Client: Which surface of the target does this nanobody cover?

Consultant: It covers a patch of helices and adjoining loops on a Cro/C1-type HTH DNA-binding domain-containing protein from Eubacteriales, where nonpolar side chains lie among charged ones. All structures and binding effects discussed here are computed, and none has been checked by experiment.

Client: Here is the target: MSRTSEYKKEHDTKNIFYVKKYGKMHVCLAEIIERKHMTRNALARATDTRFEVVKKWYDDSITSIDLDVLARFCYVLDCKPEDLIKYQIEES

And here is the starting nanobody: QVQLVESGGGLVRTGGSLRLSCAASGSINSKYIMKWYRQAPGLQREWIATIFSEFNPLYASSVEGRFTGSRENEETVYLYLNNLEPEDTAVYYCEVKNRRTGESYWGQGTQVTVSS

Predicted structure:
């Protein structure tokens, strides 16, 4: 029987439900602007975006995305959405 | 196809100022991205500013607060270099990149030399 690999020594007597390991989205703004040698303030000014919003993107602490902000970042940084947000499967 | 010519470089004392120009052979609109770079002898070319038609300029941390980019019109942009230091000595280049194709066009560069 094949199952999700999480099923190792749980010894569940029956647990029929599966552990959901669908991963996380990670926001990669910090890596991009550090590589480009720019500051969070520079990006905020260039995109007319509140510093608090840029800071949350930088800190990888946002839980929702305003698509207009995403578009402004892509335009100004000359990058694609997939450069700024990445899907990762969690291990263990 | 876009042809670019930089000008305005020269020799200036520490603390001095210069205005660089980049003149394009065609309209530089939102389909393109216009950037300023510099390259000091023996170093890699360094991005320093990006000039937009729709947004405020974006600057590298090494020049922010001292350099100001602006747009004269759809064919000409400026880079004002203020409070210059010897470390700013380099050949300054403008680049125009087609955002859709990724094709880049470069000028010949203009030399900036800052003496102590």
């Amino acid at each position: 029987m094949s199952r999700t690999s999480e099923y190792k020594k749980e010894h569940d007597t029956k647990n029929i439900f599966y552990v959901k390991k669908y991963g996380k989205m990670h926001v990669c703004l910090a890596e991009i602007i550090e590589r480009k040698h720019m500051t969070r303030n520079a990006l905020a000014r260039a995109t007319d975006t509140r510093f608090e919003v840029v800071k949350k993107w930088y800190d990888d602490s946002i839980t929702s995305i305003d698509l207009d902000v995403l578009a402004r970042f892509c335009y100004v940084l000359d990058c694609k959405p997939e450069d700024l947000i990445k899907y990762q499967i969690e291990e263990s | 196809q876009v042809q670019l010519v930089e000008s305005g470089g020269g020799l200036v004392r520490t603390g001095g100022s210069l205005r660089l120009s980049c003149a394009a052979s065609g309209s530089i609109n939102s389909k393109y991205i216009m950037k300023w770079y510099r390259q000091a002898p023996g170093l890699q070319r360094e991005w320093i500013a990006t000039i937009f038609s729709e947004f405020n300029p974006l600057y590298a941390s090494s020049v922010e607060g001292r350099f100001t980019g602006s747009r004269e019109n759809e064919e000409t942009v400026y880079l004002y270099l203020n409070n210059l230091e010897p470390e700013d000595t380099a050949v300054y280049y403008c680049e125009v990149k087609n955002r859709r194709t990724g094709e880049s066009y470069w000028g010949q560069g203009t030399q900036v030399t800052v003496s102590s």

Numbering runs sequentially along each chain, with no antibody scheme. The first candidate is Pro57Leu, in the binder's CDR2, where proline only grazes the target's Ala46. What happens?

Consultant: It is predicted to bind worse, so the starting design remains the running best. No reliable binding pose emerges. Since proline makes so little contact, its contribution may be to restrain the loop's backbone.

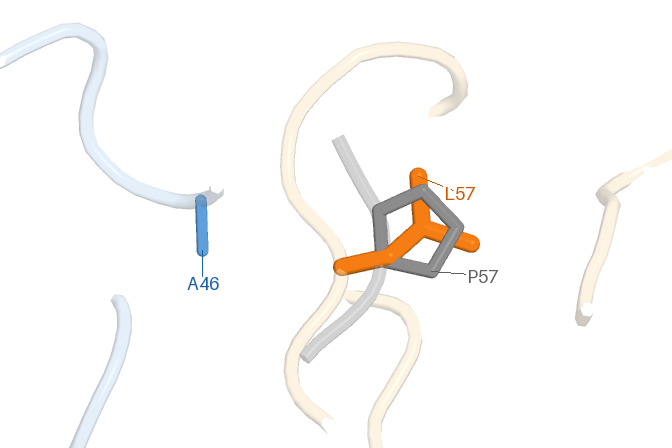
Pro57Leu is overlaid on the earlier pose, with the old side chain gray, the new one orange and the target's Ala46 blue. Only one of the repeated predictions is pictured each time, with dashes for its possible hydrogen bonds; the text counts only contacts that most of the models share.

Client: What about Phe52Thr? This CDR2 phenylalanine rests against the target's Tyr75 and Val76.

Consultant: The predicted effect is negative, and phenylalanine stays. The binder's placement becomes uncertain. Threonine is smaller and more polar, so it probably covers those two hydrophobic side chains less well.

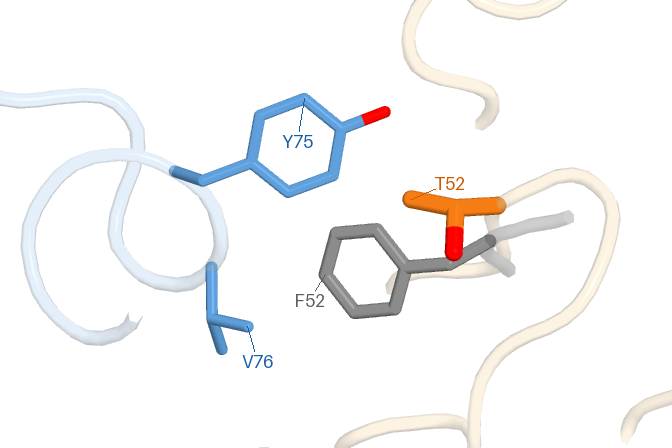
Phe52Thr is overlaid on the earlier pose beside the target's Tyr75 and Val76.

Client: Next is Glu54Ile/Tyr59Leu, both in CDR2. Glu54 lies against the target's Tyr75 and hydrogen-bonds to it, while Tyr59 brushes the target's Met38 and Ala42.

Consultant: This candidate is expected to be a stronger binder and becomes the running best. Ile54 has no lasting contact with the target, and Leu59 keeps the same faint contacts as tyrosine. The contacts don't explain the gain, and neither substitution can take the credit alone.

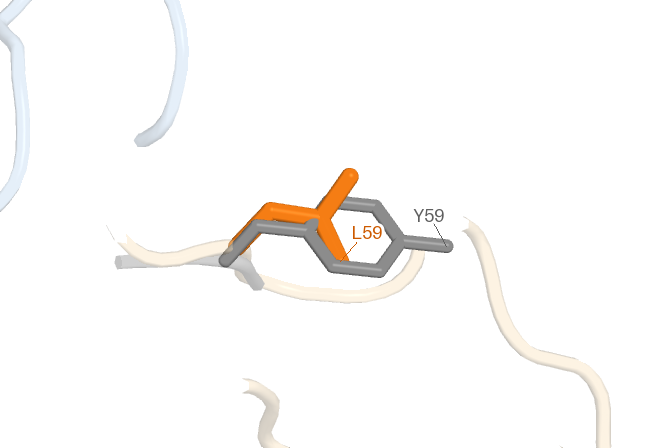
Tyr59Leu is shown, with no target residue near enough to draw.

Client: From there, how does Phe52Leu/Leu59Val fare? It replaces the ring on the target's Tyr75 and Val76 and the leucine skimming its Met38 and Ala42.

Consultant: There is a large predicted loss, so neither is kept. The new contacts cannot be assigned with confidence. Leucine is hydrophobic but may have the wrong shape for position 52, though Val59 could also contribute.

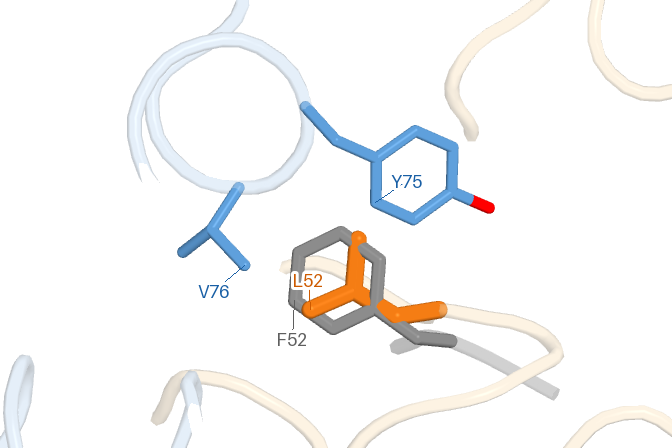
Phe52Leu appears with the target's Tyr75 and Val76.

Client: And Phe55Tyr/Pro57Val? In CDR2, Phe55 nestles against the target's Ala46, Thr47, Arg72, Tyr75 and Val76, while Pro57 just reaches that same Ala46.

Consultant: The pair is predicted to destabilize the complex greatly and is dropped. No convincing pose remains. An added hydroxyl may fit poorly in such close surroundings, and losing proline may loosen the loop, but this candidate cannot separate those effects.

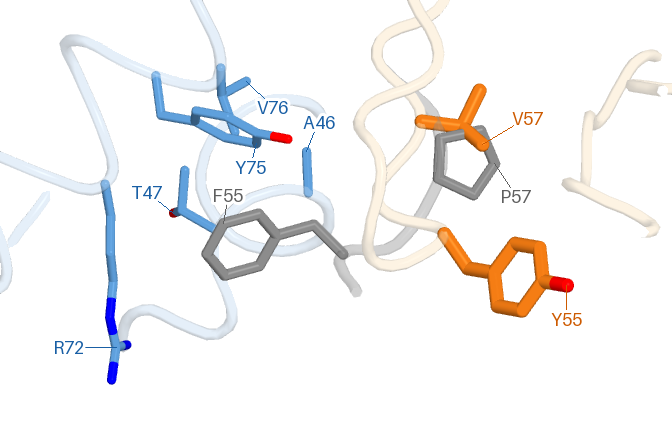
Phe55Tyr/Pro57Val is overlaid on the earlier pose with the target's Ala46, Thr47, Arg72, Tyr75 and Val76.

Client: What does Asn29Asp do? This CDR1 asparagine has no consistent contact with the target.

Consultant: Predicted binding is essentially unchanged, and the running best keeps asparagine. Asp29 doesn't engage the target either. Elsewhere, the binder's Lys35 gains a salt bridge to the target's Asp78, without an evident net benefit.

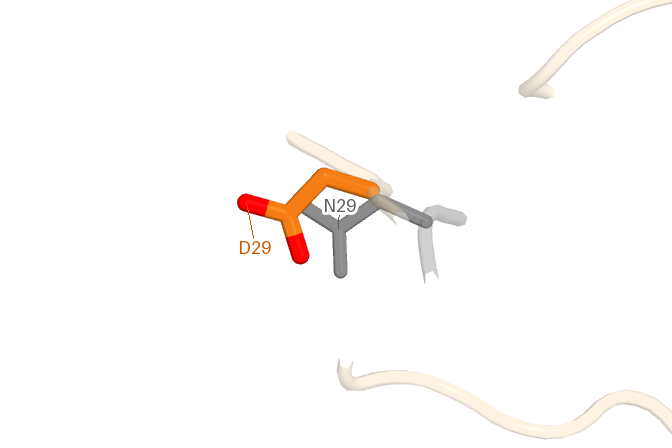
Asn29Asp is shown, with no target residue within drawing range.

Client: Then comes Leu58Val, in CDR2. The leucine sits against the target's Met38, Ala42, Ala46 and Val76.

Consultant: This is expected to be a much weaker binder, so Leu58 stays. The nanobody has no dependable placement. Valine is one carbon shorter and branches next to the backbone, so it probably cannot reach across this nonpolar patch.

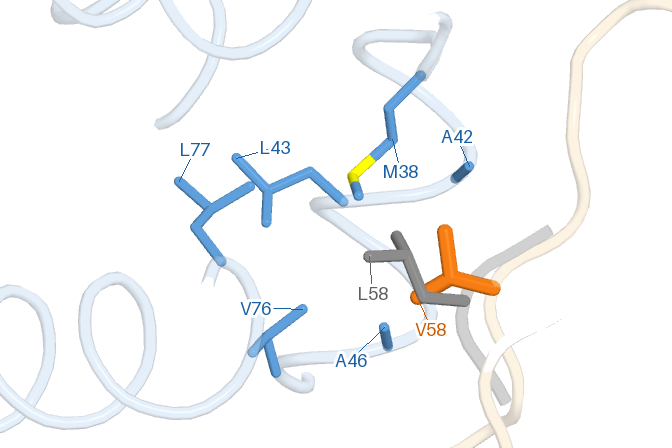
Leu58Val appears among the target's Met38, Ala42, Leu43, Ala46, Val76 and Leu77.

Client: What about Phe52Leu/Leu59Met? Again, Phe52 leans on the target's Tyr75 and Val76, and Leu59 lightly meets its Met38 and Ala42.

Consultant: It is predicted to bind far worse and is set aside, with its pose unresolved. Leu52 now accompanies a large loss with two different partners at position 59. That casts suspicion on Leu52 without isolating it.

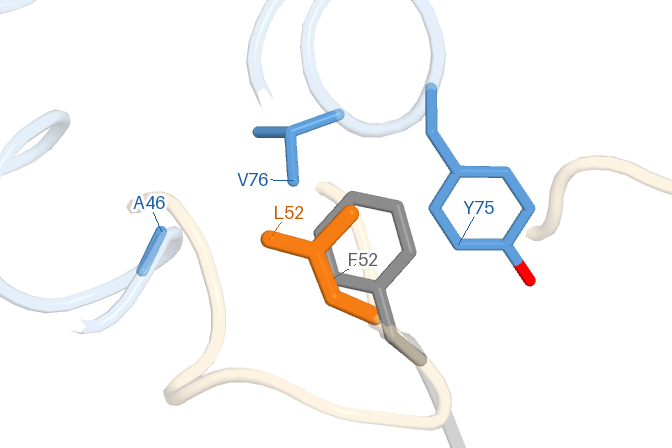
Phe52Leu is overlaid on the earlier pose near the target's Ala46, Tyr75 and Val76.

Client: How about Leu58Phe/Leu59Ile? Leu58 covers the target's Met38, Ala42, Ala46 and Val76, and Leu59 grazes the first two.

Consultant: The predicted effect is strongly negative, and both leucines stay. There is no trustworthy geometry to inspect. A rigid aromatic ring may be too bulky for the space Leu58 fills, although the change in branching at position 59 could matter too.

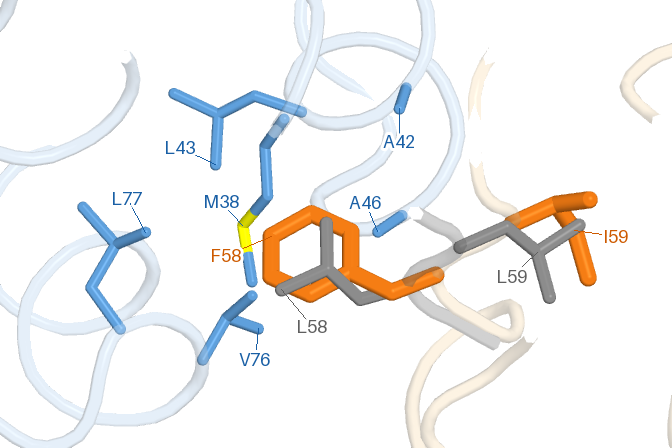
Leu58Phe/Leu59Ile appears with the target's Met38, Ala42, Leu43, Ala46, Val76 and Leu77.

Client: In CDR3 there is Arg99Phe. In the running best, arginine lies against the target's Tyr75, hydrogen-bonds to its backbone and forms a salt bridge with the target's Asp78.

Consultant: A large loss is predicted, so arginine is retained. The binding arrangement becomes unclear. Phenylalanine offers a packing surface but has neither a side-chain hydrogen-bond donor nor a positive charge, which plausibly accounts for the loss.

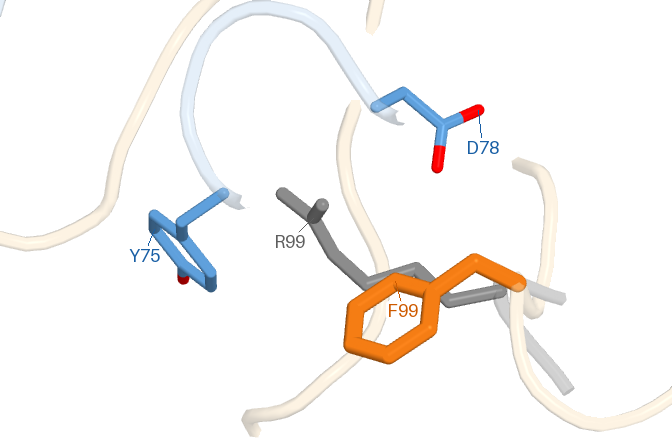
Arg99Phe is overlaid on the earlier pose beside the target's Tyr75 and Asp78.

Client: What of Ser30Ala/Leu58Met? Ser30, in CDR1, brushes the target's Tyr75, and Leu58 presses on its Met38, Ala42, Ala46 and Val76.

Consultant: This candidate is expected to be a far weaker binder and is not carried forward. Its contacts are uncertain. Flexible methionine may fill the patch less snugly than branched leucine, though an effect of losing the serine hydroxyl cannot be excluded.

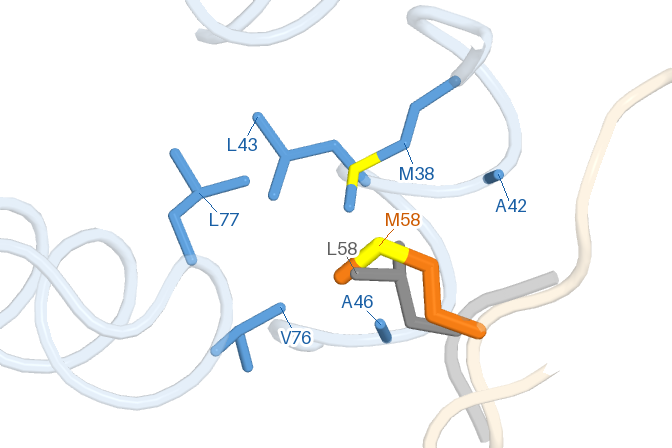
Leu58Met appears among the target's Met38, Ala42, Leu43, Ala46, Val76 and Leu77.

Client: And Pro57Leu/Arg99Glu? Proline skims the target's Ala46, while arginine engages its Tyr75 and Asp78.

Consultant: Together they are predicted to destabilize the complex severely, so the running best stands. No clear pose emerges. Pro57Leu is already unfavorable alone in the starting design, and glutamate probably adds to the cost: it cannot donate arginine's hydrogen bond and would bring negative charge toward the target's Asp78.

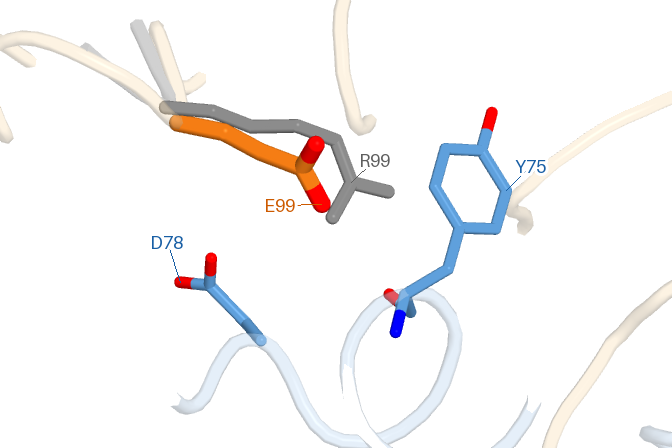
Arg99Glu is overlaid on the earlier pose with the target's Tyr75 and Asp78.

Client: Next is Phe52Val/Asn56Gly. Phe52 contacts the target's Tyr75 and Val76, and Asn56, also in CDR2, hydrogen-bonds to the backbone of the target's Arg45.

Consultant: It is predicted to bind much worse, and neither substitution is kept. The binder cannot be placed reliably. Valine may offer too little packing surface, while glycine removes the hydrogen-bonding side chain and makes the loop more flexible. Either could be responsible.

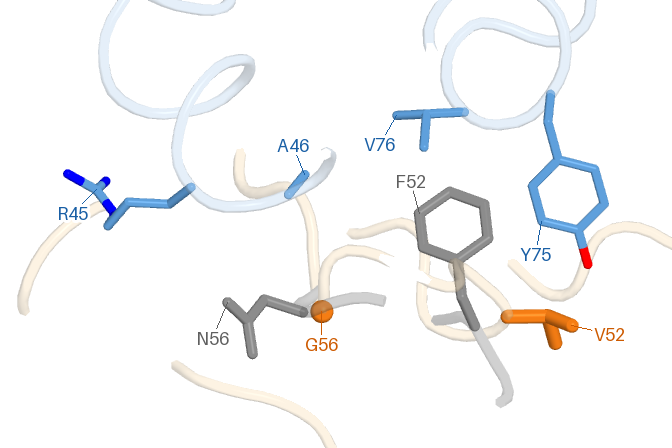
Phe52Val/Asn56Gly is overlaid on the earlier pose with the target's Arg45, Ala46, Tyr75 and Val76.

Client: What happens with Thr50Ser/Phe52Ile? Thr50, in CDR2, makes no regular target contact, and Phe52 rests on the target's Tyr75 and Val76.

Consultant: This brings a predicted gain, and both substitutions join the running best. Ile52 packs against the same two residues, while Ser50 has no persistent contact. The binder's Lys35 now lies against the target's Asp78 and forms a salt bridge with it, although it also nears the like-charged target Lys36. The binder's Arg99 loses its own bridge to Asp78.

Position 52 evidently need not be aromatic. Isoleucine's length and branching may suit the site, or the smaller Ser50 may let it settle, but their contributions are not separated.

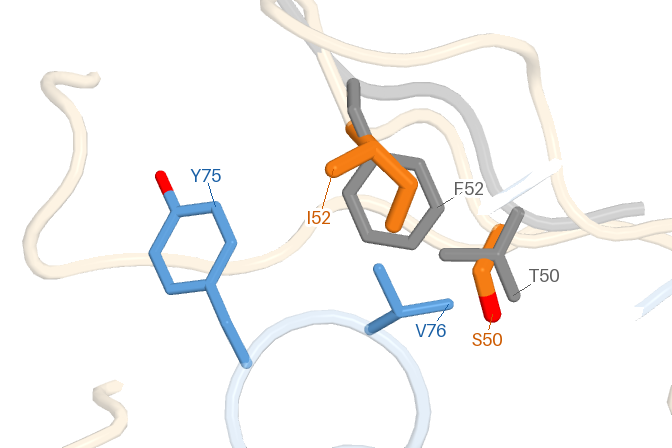
Thr50Ser/Phe52Ile appears with the target's Tyr75 and Val76.

Client: How does Phe55Tyr fare alone? Phe55 now touches the target's Ala46, Thr47, Asp48, Arg72, Tyr75 and Val76.

Consultant: The predicted effect is sharply negative, so phenylalanine remains. The variant lacks a credible pose. The only difference is a hydroxyl, which suggests that the site has no room for it or cannot satisfy its hydrogen bonds once buried.

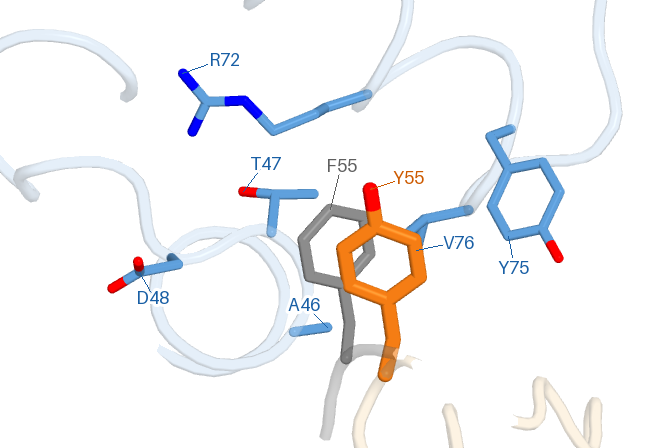
Phe55Tyr appears among the target's Ala46, Thr47, Asp48, Arg72, Tyr75 and Val76.

Client: And Ser53Asp? This CDR2 serine has no sustained contact with the target.

Consultant: It is predicted to stabilize the complex and becomes the running best. Asp53 hydrogen-bonds to the target's Tyr75 and packs against it. A carboxylate reaches farther than serine's hydroxyl and is a good hydrogen-bond acceptor, so this added contact is the likely reason.

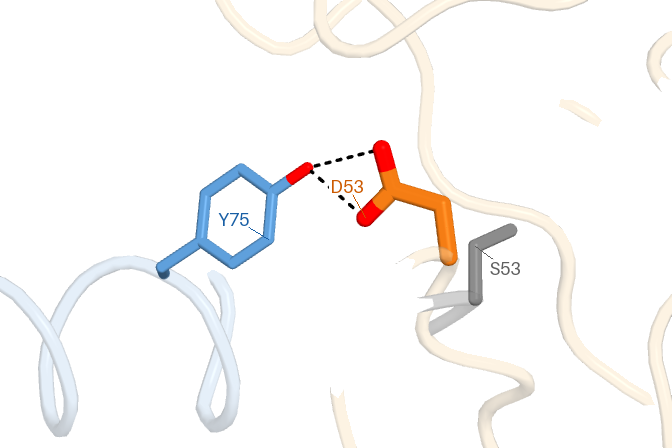
Ser53Asp appears beside the target's Tyr75.

Client: What about Leu59Tyr/Arg99Lys? Leu59 grazes the target's Met38 and Ala42, and Arg99 still lies along its Tyr75, bonding to the backbone there.

Consultant: The predicted loss is large, and both are discarded. The new contacts are unresolved. Lysine keeps the charge but lacks arginine's reach and flat guanidinium group, which may matter against tyrosine. Restoring the original Tyr59 could also carry a cost.

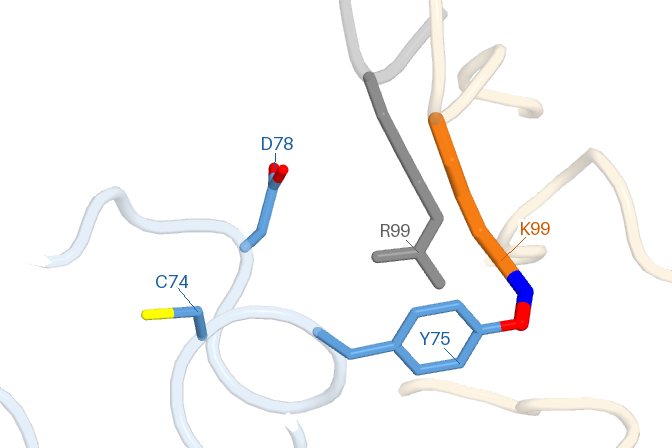
Arg99Lys appears with the target's Cys74, Tyr75 and Asp78.

Client: Then Asp53Tyr replaces the aspartate that touches and hydrogen-bonds to the target's Tyr75. What follows?

Consultant: It is expected to be a much weaker binder, so Asp53 stays. Tyr53 makes only glancing contact with that tyrosine. The binder's Ser30 gains a backbone hydrogen bond to it, but the binder's Lys35, Phe55 and Leu58 lose packing against the target's Asp78, Asp48 and Leu43, respectively. The bulky ring probably shifts the interface while also forfeiting aspartate's bond.

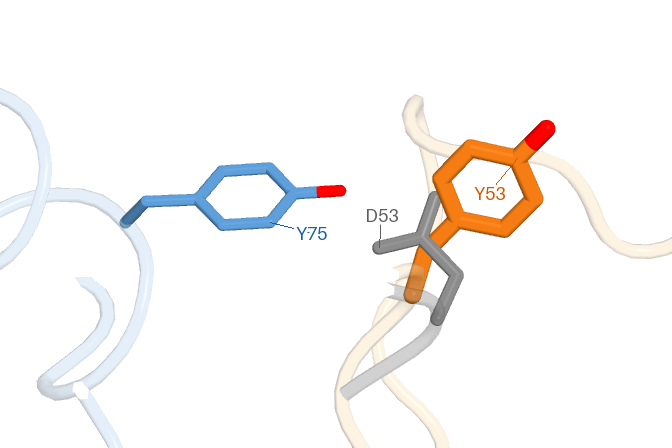
Asp53Tyr appears beside the target's Tyr75.

Client: How about Leu58Ile? Leucine here contacts the target's Met38, Ala42, Leu43, Ala46 and Val76.

Consultant: It is predicted to bind far worse, and leucine is kept. No well-defined pose results. These side chains are isomers of similar hydrophobicity, so the position of the branch appears to matter for the fit.

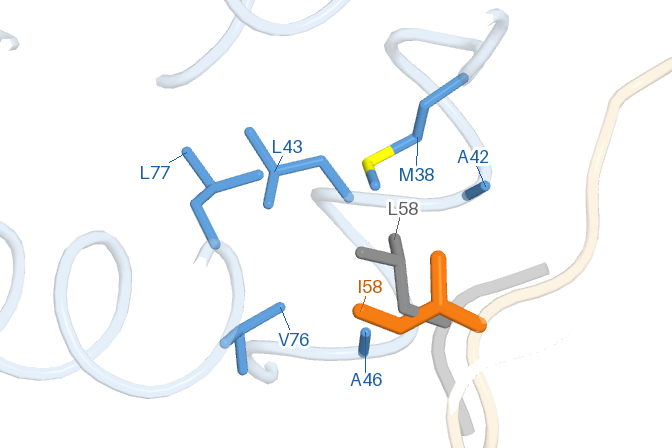
Leu58Ile appears among the target's Met38, Ala42, Leu43, Ala46, Val76 and Leu77.

Client: Which design is best overall?

Consultant: It carries Thr50Ser/Phe52Ile/Ser53Asp/Glu54Ile/Tyr59Leu and is predicted to bind far better than the start, with moderate confidence in the modelled interface. Its sequence is: QVQLVESGGGLVRTGGSLRLSCAASGSINSKYIMKWYRQAPGLQREWIASIIDIFNPLLASSVEGRFTGSRENEETVYLYLNNLEPEDTAVYYCEVKNRRTGESYWGQGTQVTVSS

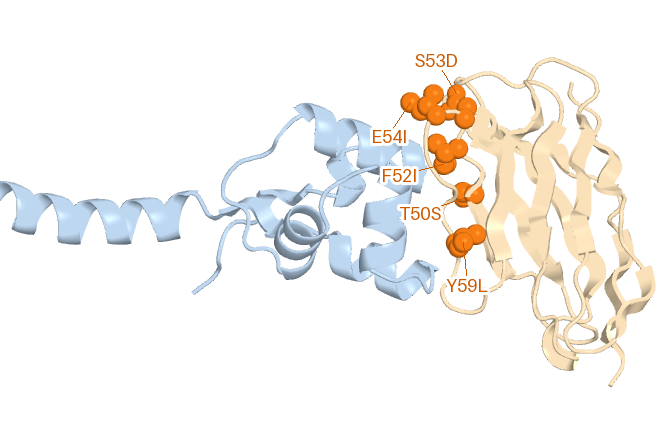
The whole final complex shows the target in pale blue and the binder in pale orange, with side chains that differ from the start as orange spheres.

Client: So what does this target want from a binder?

Consultant: The predictions favor closely fitted hydrophobic side chains in CDR2. Leu58 suits the target's Met38, Ala42, Leu43, Ala46 and Val76, and Phe55 suits the site between its Ala46 and Tyr75. At position 52, phenylalanine or isoleucine covers the target's Tyr75 and Val76, with isoleucine favored in combination with Ser50.

Around that core, they favor polar partners for the target's Tyr75: an acceptor at Asp53, and Arg99 bonding to the target backbone. The binder's Lys35 and Lys97 pair with the target's Asp78, and its Asn56 and Glu64 engage the target's Arg45. From the framework, Trp47 rests on the target's Lys36 and Met38, and Ser61 bonds to the backbone of its His37. These last contacts are modelled, but no single substitution tests them.

The predictions argue against resizing or rebranching Leu58, adding a hydroxyl to Phe55, or placing threonine at 52, tyrosine at 53 or leucine at 57. Every candidate replacing Arg99 also fares badly, as do those with leucine or valine at 52, though most carry a second substitution. On this surface, even a chemically conservative change can bring a large predicted loss.